# A nanobody against an AAA-ATPase, one interface at a time

The target was an AAA-ATPase, possibly one domain of it, and the binder was a nanobody.

Target: MGAVTLVGDRQTGKTHGLLAVAVADAIRGRRVVYQAQTLTVAYDHMRDVAEMIPETLIRRVSRTNGKYRIELFNGGVVWFRSHGQEALPASRRIDTYLLDDWASSWVPKAASAAEFLYVAQMAEDA

Starting binder: QVQLVESGGGLVQAGGSLRLSCAASGSLSEILSMGWYRQAPGKERELVAAIVSNGSTKYADSVKGRFTISRDNAKNTVYLQMNSLKPEDTAVYYCNFYDLLTSGGLLSLYKYWGKGTPVTVSS

Modelled complex:
Amino acid sequence: MGAVTLVGDRQTGKTHGLLAVAVADAIRGRRVVYQAQTLTVAYDHMRDVAEMIPETLIRRVSRTNGKYRIELFNGGVVWFRSHGQEALPASRRIDTYLLDDWASSWVPKAASAAEFLYVAQMAEDA
Amino acid sequence: QVQLVESGGGLVQAGGSLRLSCAASGSLSEILSMGWYRQAPGKERELVAAIVSNGSTKYADSVKGRFTISRDNAKNTVYLQMNSLKPEDTAVYYCNFYDLLTSGGLLSLYKYWGKGTPVTVSS
Repeated sequence: MGAVTLVGDRQTGKTHGLLAVAVADAIRGRRVVYQAQTLTVAYDHMRDVAEMIPETLIRRVSRTNGKYRIELFNGGVVWFRSHGQEALPASRRIDTYLLDDWASSWVPKAASAAEFLYVAQMAEDA
Repeated sequence: QVQLVESGGGLVQAGGSLRLSCAASGSLSEILSMGWYRQAPGKERELVAAIVSNGSTKYADSVKGRFTISRDNAKNTVYLQMNSLKPEDTAVYYCNFYDLLTSGGLLSLYKYWGKGTPVTVSS
């Protein structure tokens, strides 16, 4: 399958769209990476995603410094990372990769290897 | 419309057992999980046990080893076997289903609650 790019200004809700994809894919047992500009932003959105997922499906929410993730009983998982963090090991298969606030024409190697890539690029602001 | 109907609650002495049942009526698409919550007077509702569509189970620490969740998928029914009951287990028990509907490429997550069945455990 191909990549899907979400482009818009800050009022289009493109971050909310990425979080909705994270929830939907995790609920279907998929392995998801959500990558935000900073770790603080990534952590905030982990809280948002955890509130959107049925509590009955959540096995564990890990808040260990720098290793934010939500694990589901069905095998789904969402990792929450910053732009500055090292790529995930190649042995960690990722089905869906979500790049938020991305400003570059290139993407991380792990993102290009995912089955689905969603990019919310920085649009021209008014 | 989906309705959840609990049964099996009542009054029981400490150390006793009860079995709760909850059956769903109406049309469900793809049940993601079935579960039991409880709410004691003056307390927040808490998850007691859940069973996920793949058979995995989750239990509150306070009930592990004493309660067992099970299901009958053909009847859209979930059960909670409650053994070695303690006065602290006194609460209204609610069943909960999450159903996933895919329509027109969109996922819709529906949450259903039963009316609750009271359980009282006396000393």

Residues were numbered sequentially along each chain. Both the structures and the binding outcomes were computed, and nothing here has been measured.

## The site

In the starting model, CDR1 and CDR2 covered target residues E55 to L57 and F73. Binder S33 hydrogen-bonded to T56, and K58 reached the backbone of E55 and I58. CDR3 lay along a target helix, with L107 on A24 and R28, while Y98 and L109 rested on P54. The surface was mostly nonpolar, edged by charged and polar groups.

## Around P54 and T56: CDR1 meets CDR3

The first design carried one replacement, Y98→H in CDR3. Y98 had packed against target P54. With histidine there, the complex was predicted to be less stable than with the parent sequence, which stayed in place. The new side chain had no reliable modelled position, so the contacts could not explain the drop. Histidine's smaller, more polar ring may simply have covered the proline less well in this setting.

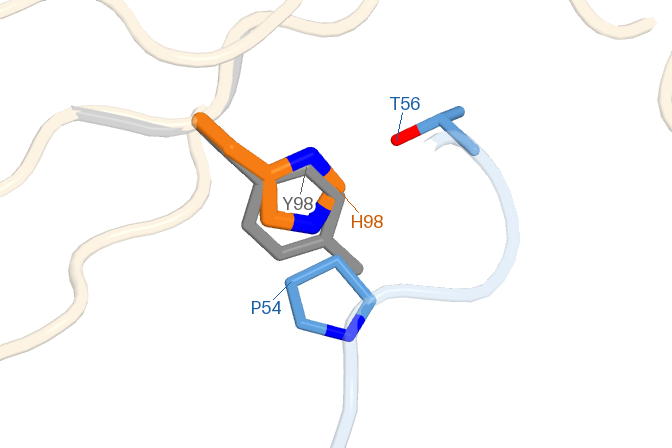
Y98→H near target P54 and T56, with the old side chain in gray, the new one in orange, target residues in blue, and the variant laid onto the earlier design's pose. In every panel, a dashed line is a polar contact in that particular model; the text counts only contacts that most of the models share.

Next came L32→F + K58→F + Y98→M. L32 had touched target I27 and L57, K58 had hydrogen-bonded to the backbone of E55 and I58 while resting on F73, and Y98 had covered P54. The affinity flag was predicted far down, and the parent sequence was kept. No trustworthy pose emerged. Phenylalanine cannot make lysine's side-chain hydrogen bonds, which may have contributed, but three changes at once left the blame unassigned.

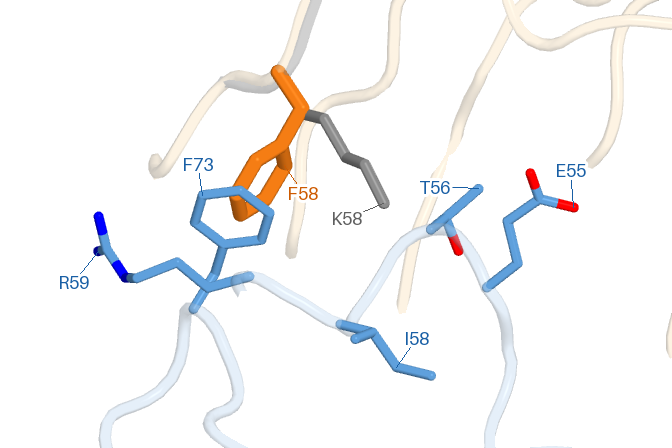
K58→F near target E55, T56, I58, R59 and F73, with the variant laid onto the earlier design's pose.

The third design combined S33→K + K58→R + Y98→P. S33 had hydrogen-bonded to T56, and K58 and Y98 had the contacts just described. In this variant, the binder's predicted hold on the target was much weaker, so nothing carried forward. The new contacts could not be placed with confidence. Proline lacks tyrosine's aromatic ring, one plausible loss among three.

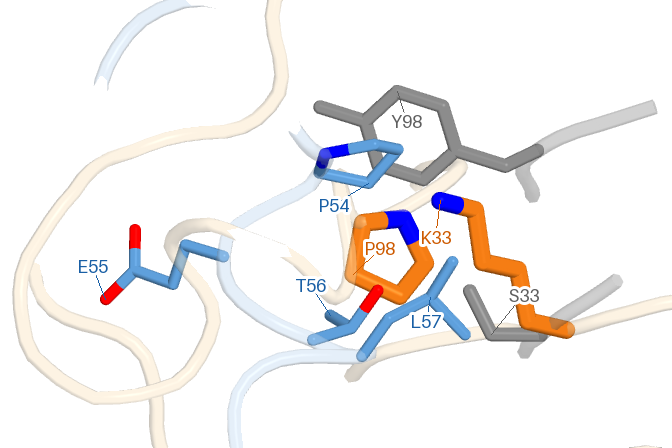
S33→K and Y98→P near target P54, E55, T56 and L57, with the variant laid onto the earlier design's pose.

Then S33→T + N96→V + L107→F. Here S33 bonded to T56, N96 only grazed that same threonine, and L107 packed on A24 and R28. The short version: likely no change in binding, and the parent sequence stood. T33 kept the hydrogen bond and added packing on T56, V96 still only grazed it, and F107 kept A24 but lost R28. A small gain and a small loss may have offset each other.

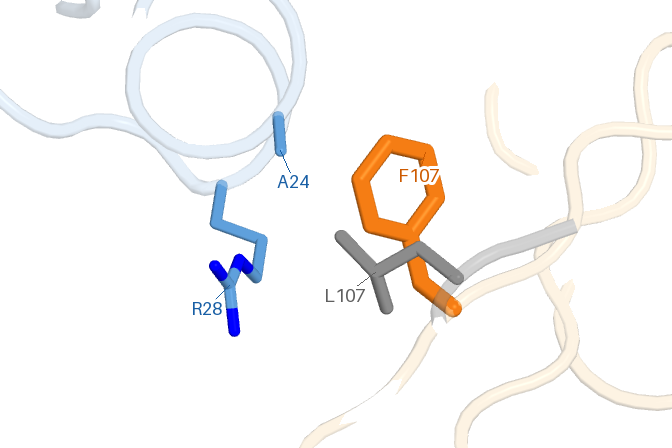
L107→F near target A24 and R28.

The fifth design returned to S33 alone, with S33→Y replacing the residue that hydrogen-bonded to T56. Relative to the parent sequence, it was predicted to favor complex formation, and Y33 was carried forward. The tyrosine packed on P54 and L57, and the listed T56 bond was gone. Its larger aromatic surface probably suited those nonpolar neighbors, though the whole pose had shifted, so residue-by-residue comparison was only partial.

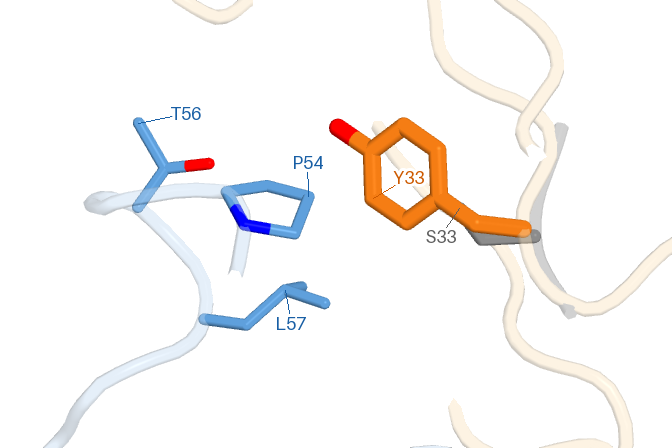
S33→Y near target P54, T56 and L57, with the old binder laid onto the new pose.

## Around F73 and R28: CDR2 and its CDR1 neighbor

With Y33 now in the parent sequence, the next design carried T57→W. T57 had made only slight contact with target F73. The complex was predicted to be about as stable as the parent, which stayed unchanged. W57 found no lasting target contact. Elsewhere, L32 exchanged R28 for I27, Y33 gained a hydrogen bond to T56, L109 gained M52, and V52 lost F73. A large ring without a steady partner would be expected to add little.

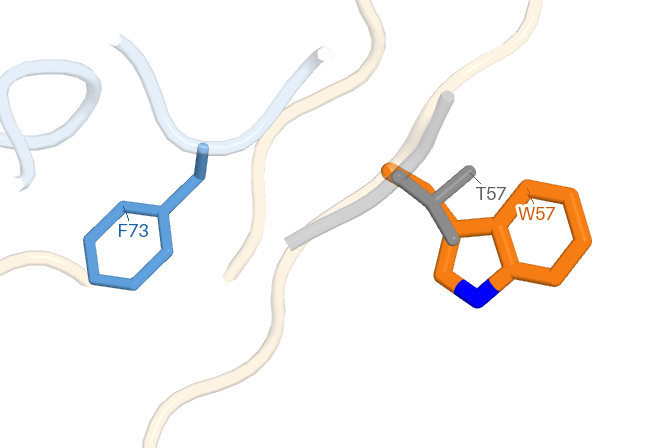
T57→W near target F73.

L32→K followed. In the new pose, L32 packed on A24 and R28. The affinity flag was predicted far down, and leucine remained. The lysine had no dependable modelled position, but placing a positive charge near positively charged R28 and nonpolar A24 was probably unfavorable.

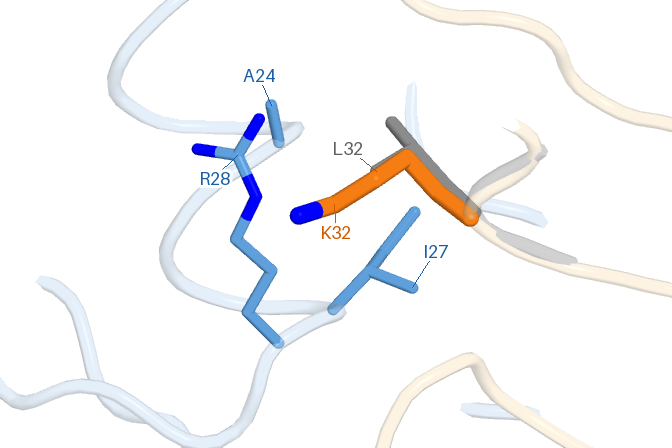
L32→K near target A24, I27 and R28, with the variant laid onto the earlier design's pose.

N54→W came next, replacing an asparagine that packed on R28. In this variant, the predicted hold on the target was much weaker, and N54 was retained. Again, no reliable contacts could be read. Tryptophan's far greater bulk may not have been accommodated, but the model did not show why.

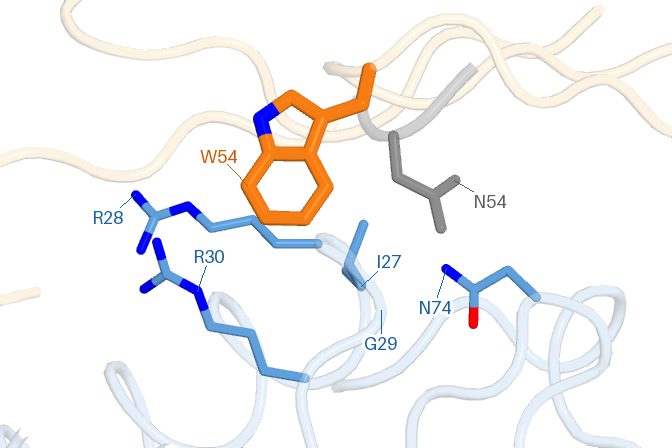
N54→W near target I27, R28, G29, R30 and N74.

Position 57 then returned as T57→Y, with the old threonine still only brushing F73. The short version: likely no change, and the parent sequence stayed. Y57 made no steady contact either. N54 gained a hydrogen bond to the backbone of N74, while S56 lost its packing on F73. As with tryptophan, added aromatic size seemed to find nothing to hold.

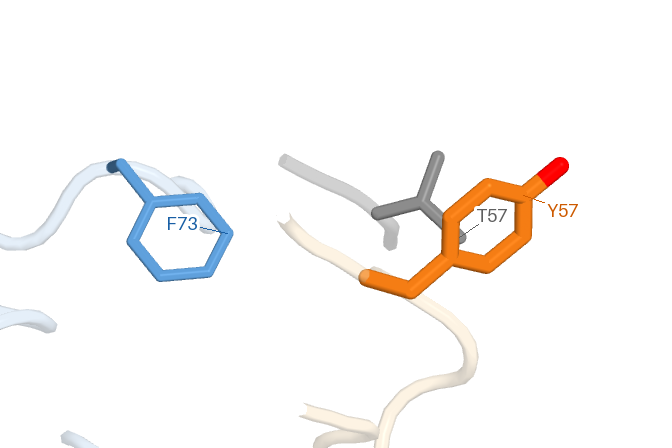
T57→Y near target F73.

One position earlier, S56→D replaced a serine packed on F73 and N74. Relative to the parent sequence, it was predicted to leave complex formation unaffected, and S56 was kept. D56 held both contacts and added a hydrogen bond to N74, while L32 lost R28. The acidic side chain suited a polar partner, but the extra bond brought no predicted gain.

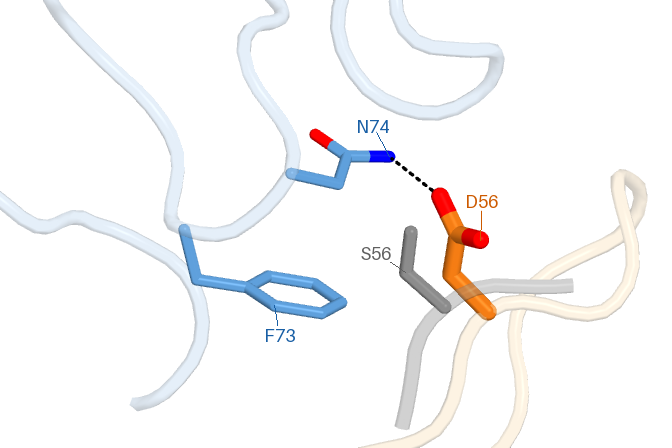
S56→D near target F73 and N74.

## Along the target helix: the far end of CDR3

L107→P was the next replacement, at a leucine that packed on V21. The complex was predicted to be more stable than the parent, and P107 was carried forward beside Y33. The proline kept V21 and added G17. Its compact, nonpolar ring probably sat well against a small glycine and a valine.

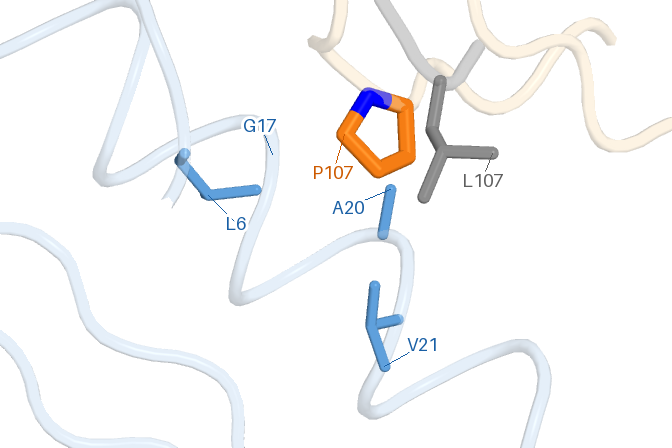
L107→P near target L6, G17, A20 and V21.

L109→W followed, where leucine had packed on M52. The affinity flag was predicted down, so L109 stayed. Yet W109 packed on A20, V23, A24 and I27 and hydrogen-bonded to the backbone of A20. Y33 also gained T56, V52 gained N74, and N54 gained the backbone of N74. The listed contact with M52 was lost, but the contacts as a whole did not explain the result.

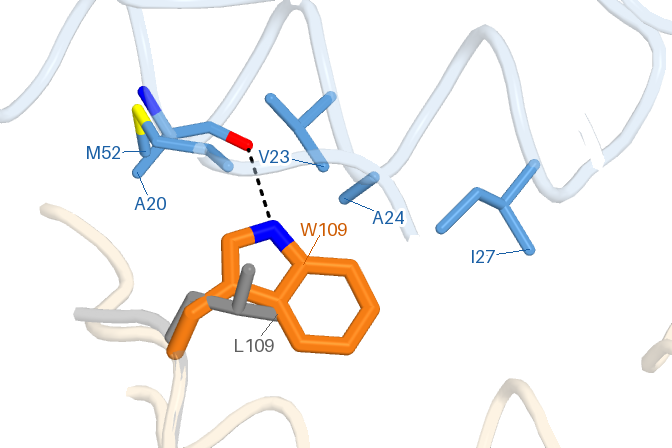
L109→W near target A20, V23, A24, I27 and M52.

Then three replacements arrived together: S56→D + Y98→H + L109→W. In the parent, S56 touched F73, Y98 covered P54, and L109 packed on M52. In this variant, the predicted hold on the target was stronger, and all three were carried forward.

H98 kept P54 and hydrogen-bonded to the backbone of M52. W109 spanned A20, V23, A24, I27 and M52, with a hydrogen bond to the backbone of M52, and K111 gained one to the backbone of E51. D56 had no steady contact, V52 lost I27 and F73, and N54 lost R28. A broad aromatic ring fits a nonpolar helix face, but tryptophan alone had been predicted worse, so the gain belonged to the combination.

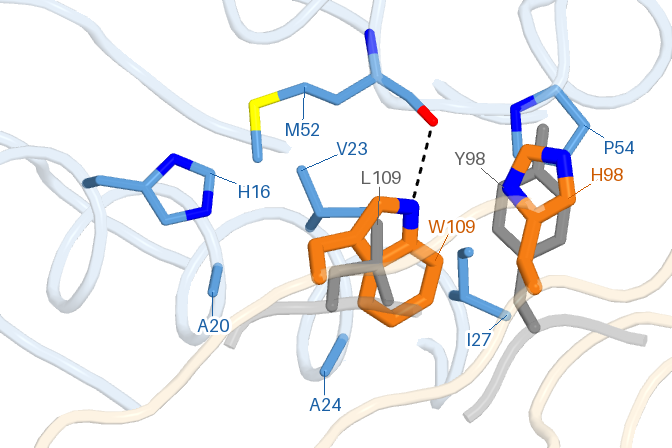
L109→W and Y98→H near target H16, A20, V23, A24, I27, M52 and P54.

## Across the whole interface: CDR1, CDR2 and CDR3

The next design carried Y33→D + L106→I + P107→L. Y33 had packed on P54, T56 and L57, L106 on L6 and G13, and P107 on G17 and V21. The short version: likely much worse binding, with the parent unchanged. No contacts could be assigned confidently. An acidic group in place of an aromatic one beside P54 and L57 was a likely liability, but not an isolated one.

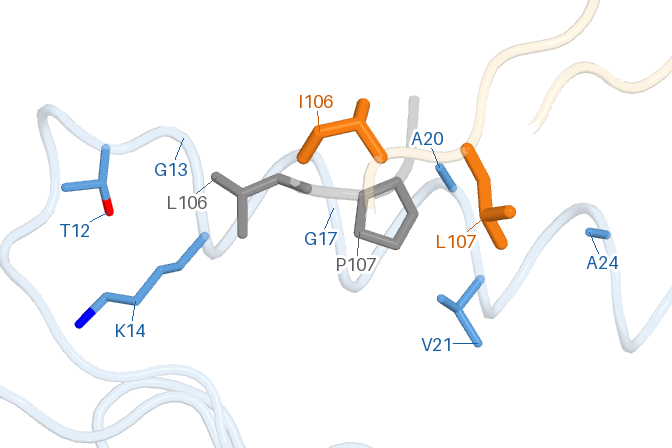
P107→L and L106→I near target T12, G13, K14, G17, A20, V21 and A24.

Y33→S + H98→Y + P107→L restored the starting residue at three positions. At stake were Y33's and P107's packing, and H98's contact with P54 and bond to the backbone of M52. Relative to the parent sequence, it was predicted to strongly disfavor complex formation, and none was kept. The pose was unreliable. Serine's loss of aromatic surface at 33 may have mattered, though the three effects could not be separated.

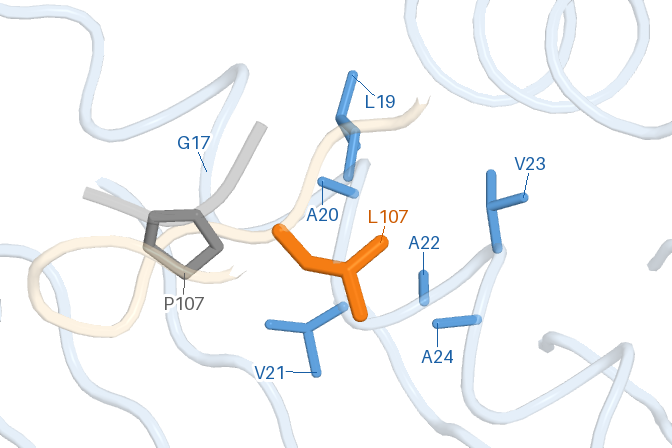
P107→L near target G17, L19, A20, V21, A22, V23 and A24, with the variant laid onto the earlier design's pose.

The last design carried K58→H + H98→R + K111→F. K58 had packed on T56, H98 had the contacts above, and K111 had hydrogen-bonded to the backbone of E51 and packed on M52. The complex was predicted to be far less stable than the parent, which remained. No dependable contacts emerged. Phenylalanine cannot replace lysine's side-chain hydrogen bond, one possible cost among three changes.

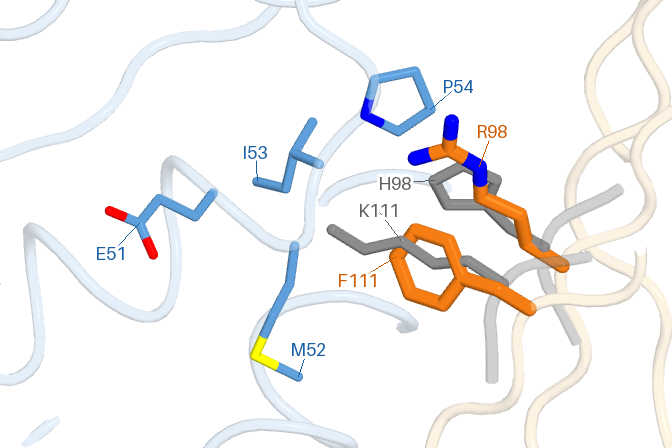
H98→R and K111→F near target E51, M52, I53 and P54.

The overall best was therefore the parent sequence carrying S33→Y + S56→D + Y98→H + L107→P + L109→W, predicted to bind far better than the start.

Final binder: QVQLVESGGGLVQAGGSLRLSCAASGSLSEILYMGWYRQAPGKERELVAAIVSNGDTKYADSVKGRFTISRDNAKNTVYLQMNSLKPEDTAVYYCNFHDLLTSGGLPSWYKYWGKGTPVTVSS

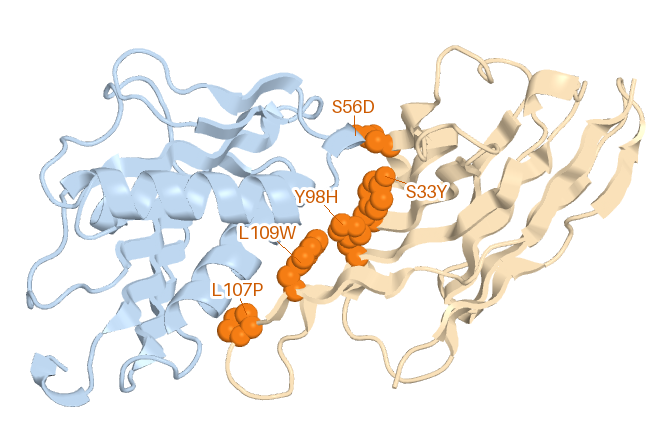
The whole final complex, with the target in pale blue, the binder in pale orange, and the side chains that differ from the start as orange spheres.

## What this target wants from a binder

The predictions favored a nonpolar core with well-placed polar contacts at its edge. At binder position 33, they favored an aromatic tyrosine over P54, T56 and L57. At 32, they favored leucine near A24, and lysine there was strongly disfavored. Compact proline at 107 suited G17 and V21.

Tryptophan at 109 could cover the helix from A20 to I27 and reach M52, but was favored only alongside H98 and D56. Histidine at 98 likewise depended on context, having looked worse alone in the starting design. D56 was neutral alone, and its share of the later gain is unknown.

Lysines at 58 and 111 are best kept: every design replacing either was predicted far worse, though always with other changes present. In the final model, E30 also formed a salt bridge with target R28, a reason to preserve that acidic residue. The predictions advise against tryptophan at 54, and they offer no reason to enlarge 57, where neither big aromatic found a steady partner.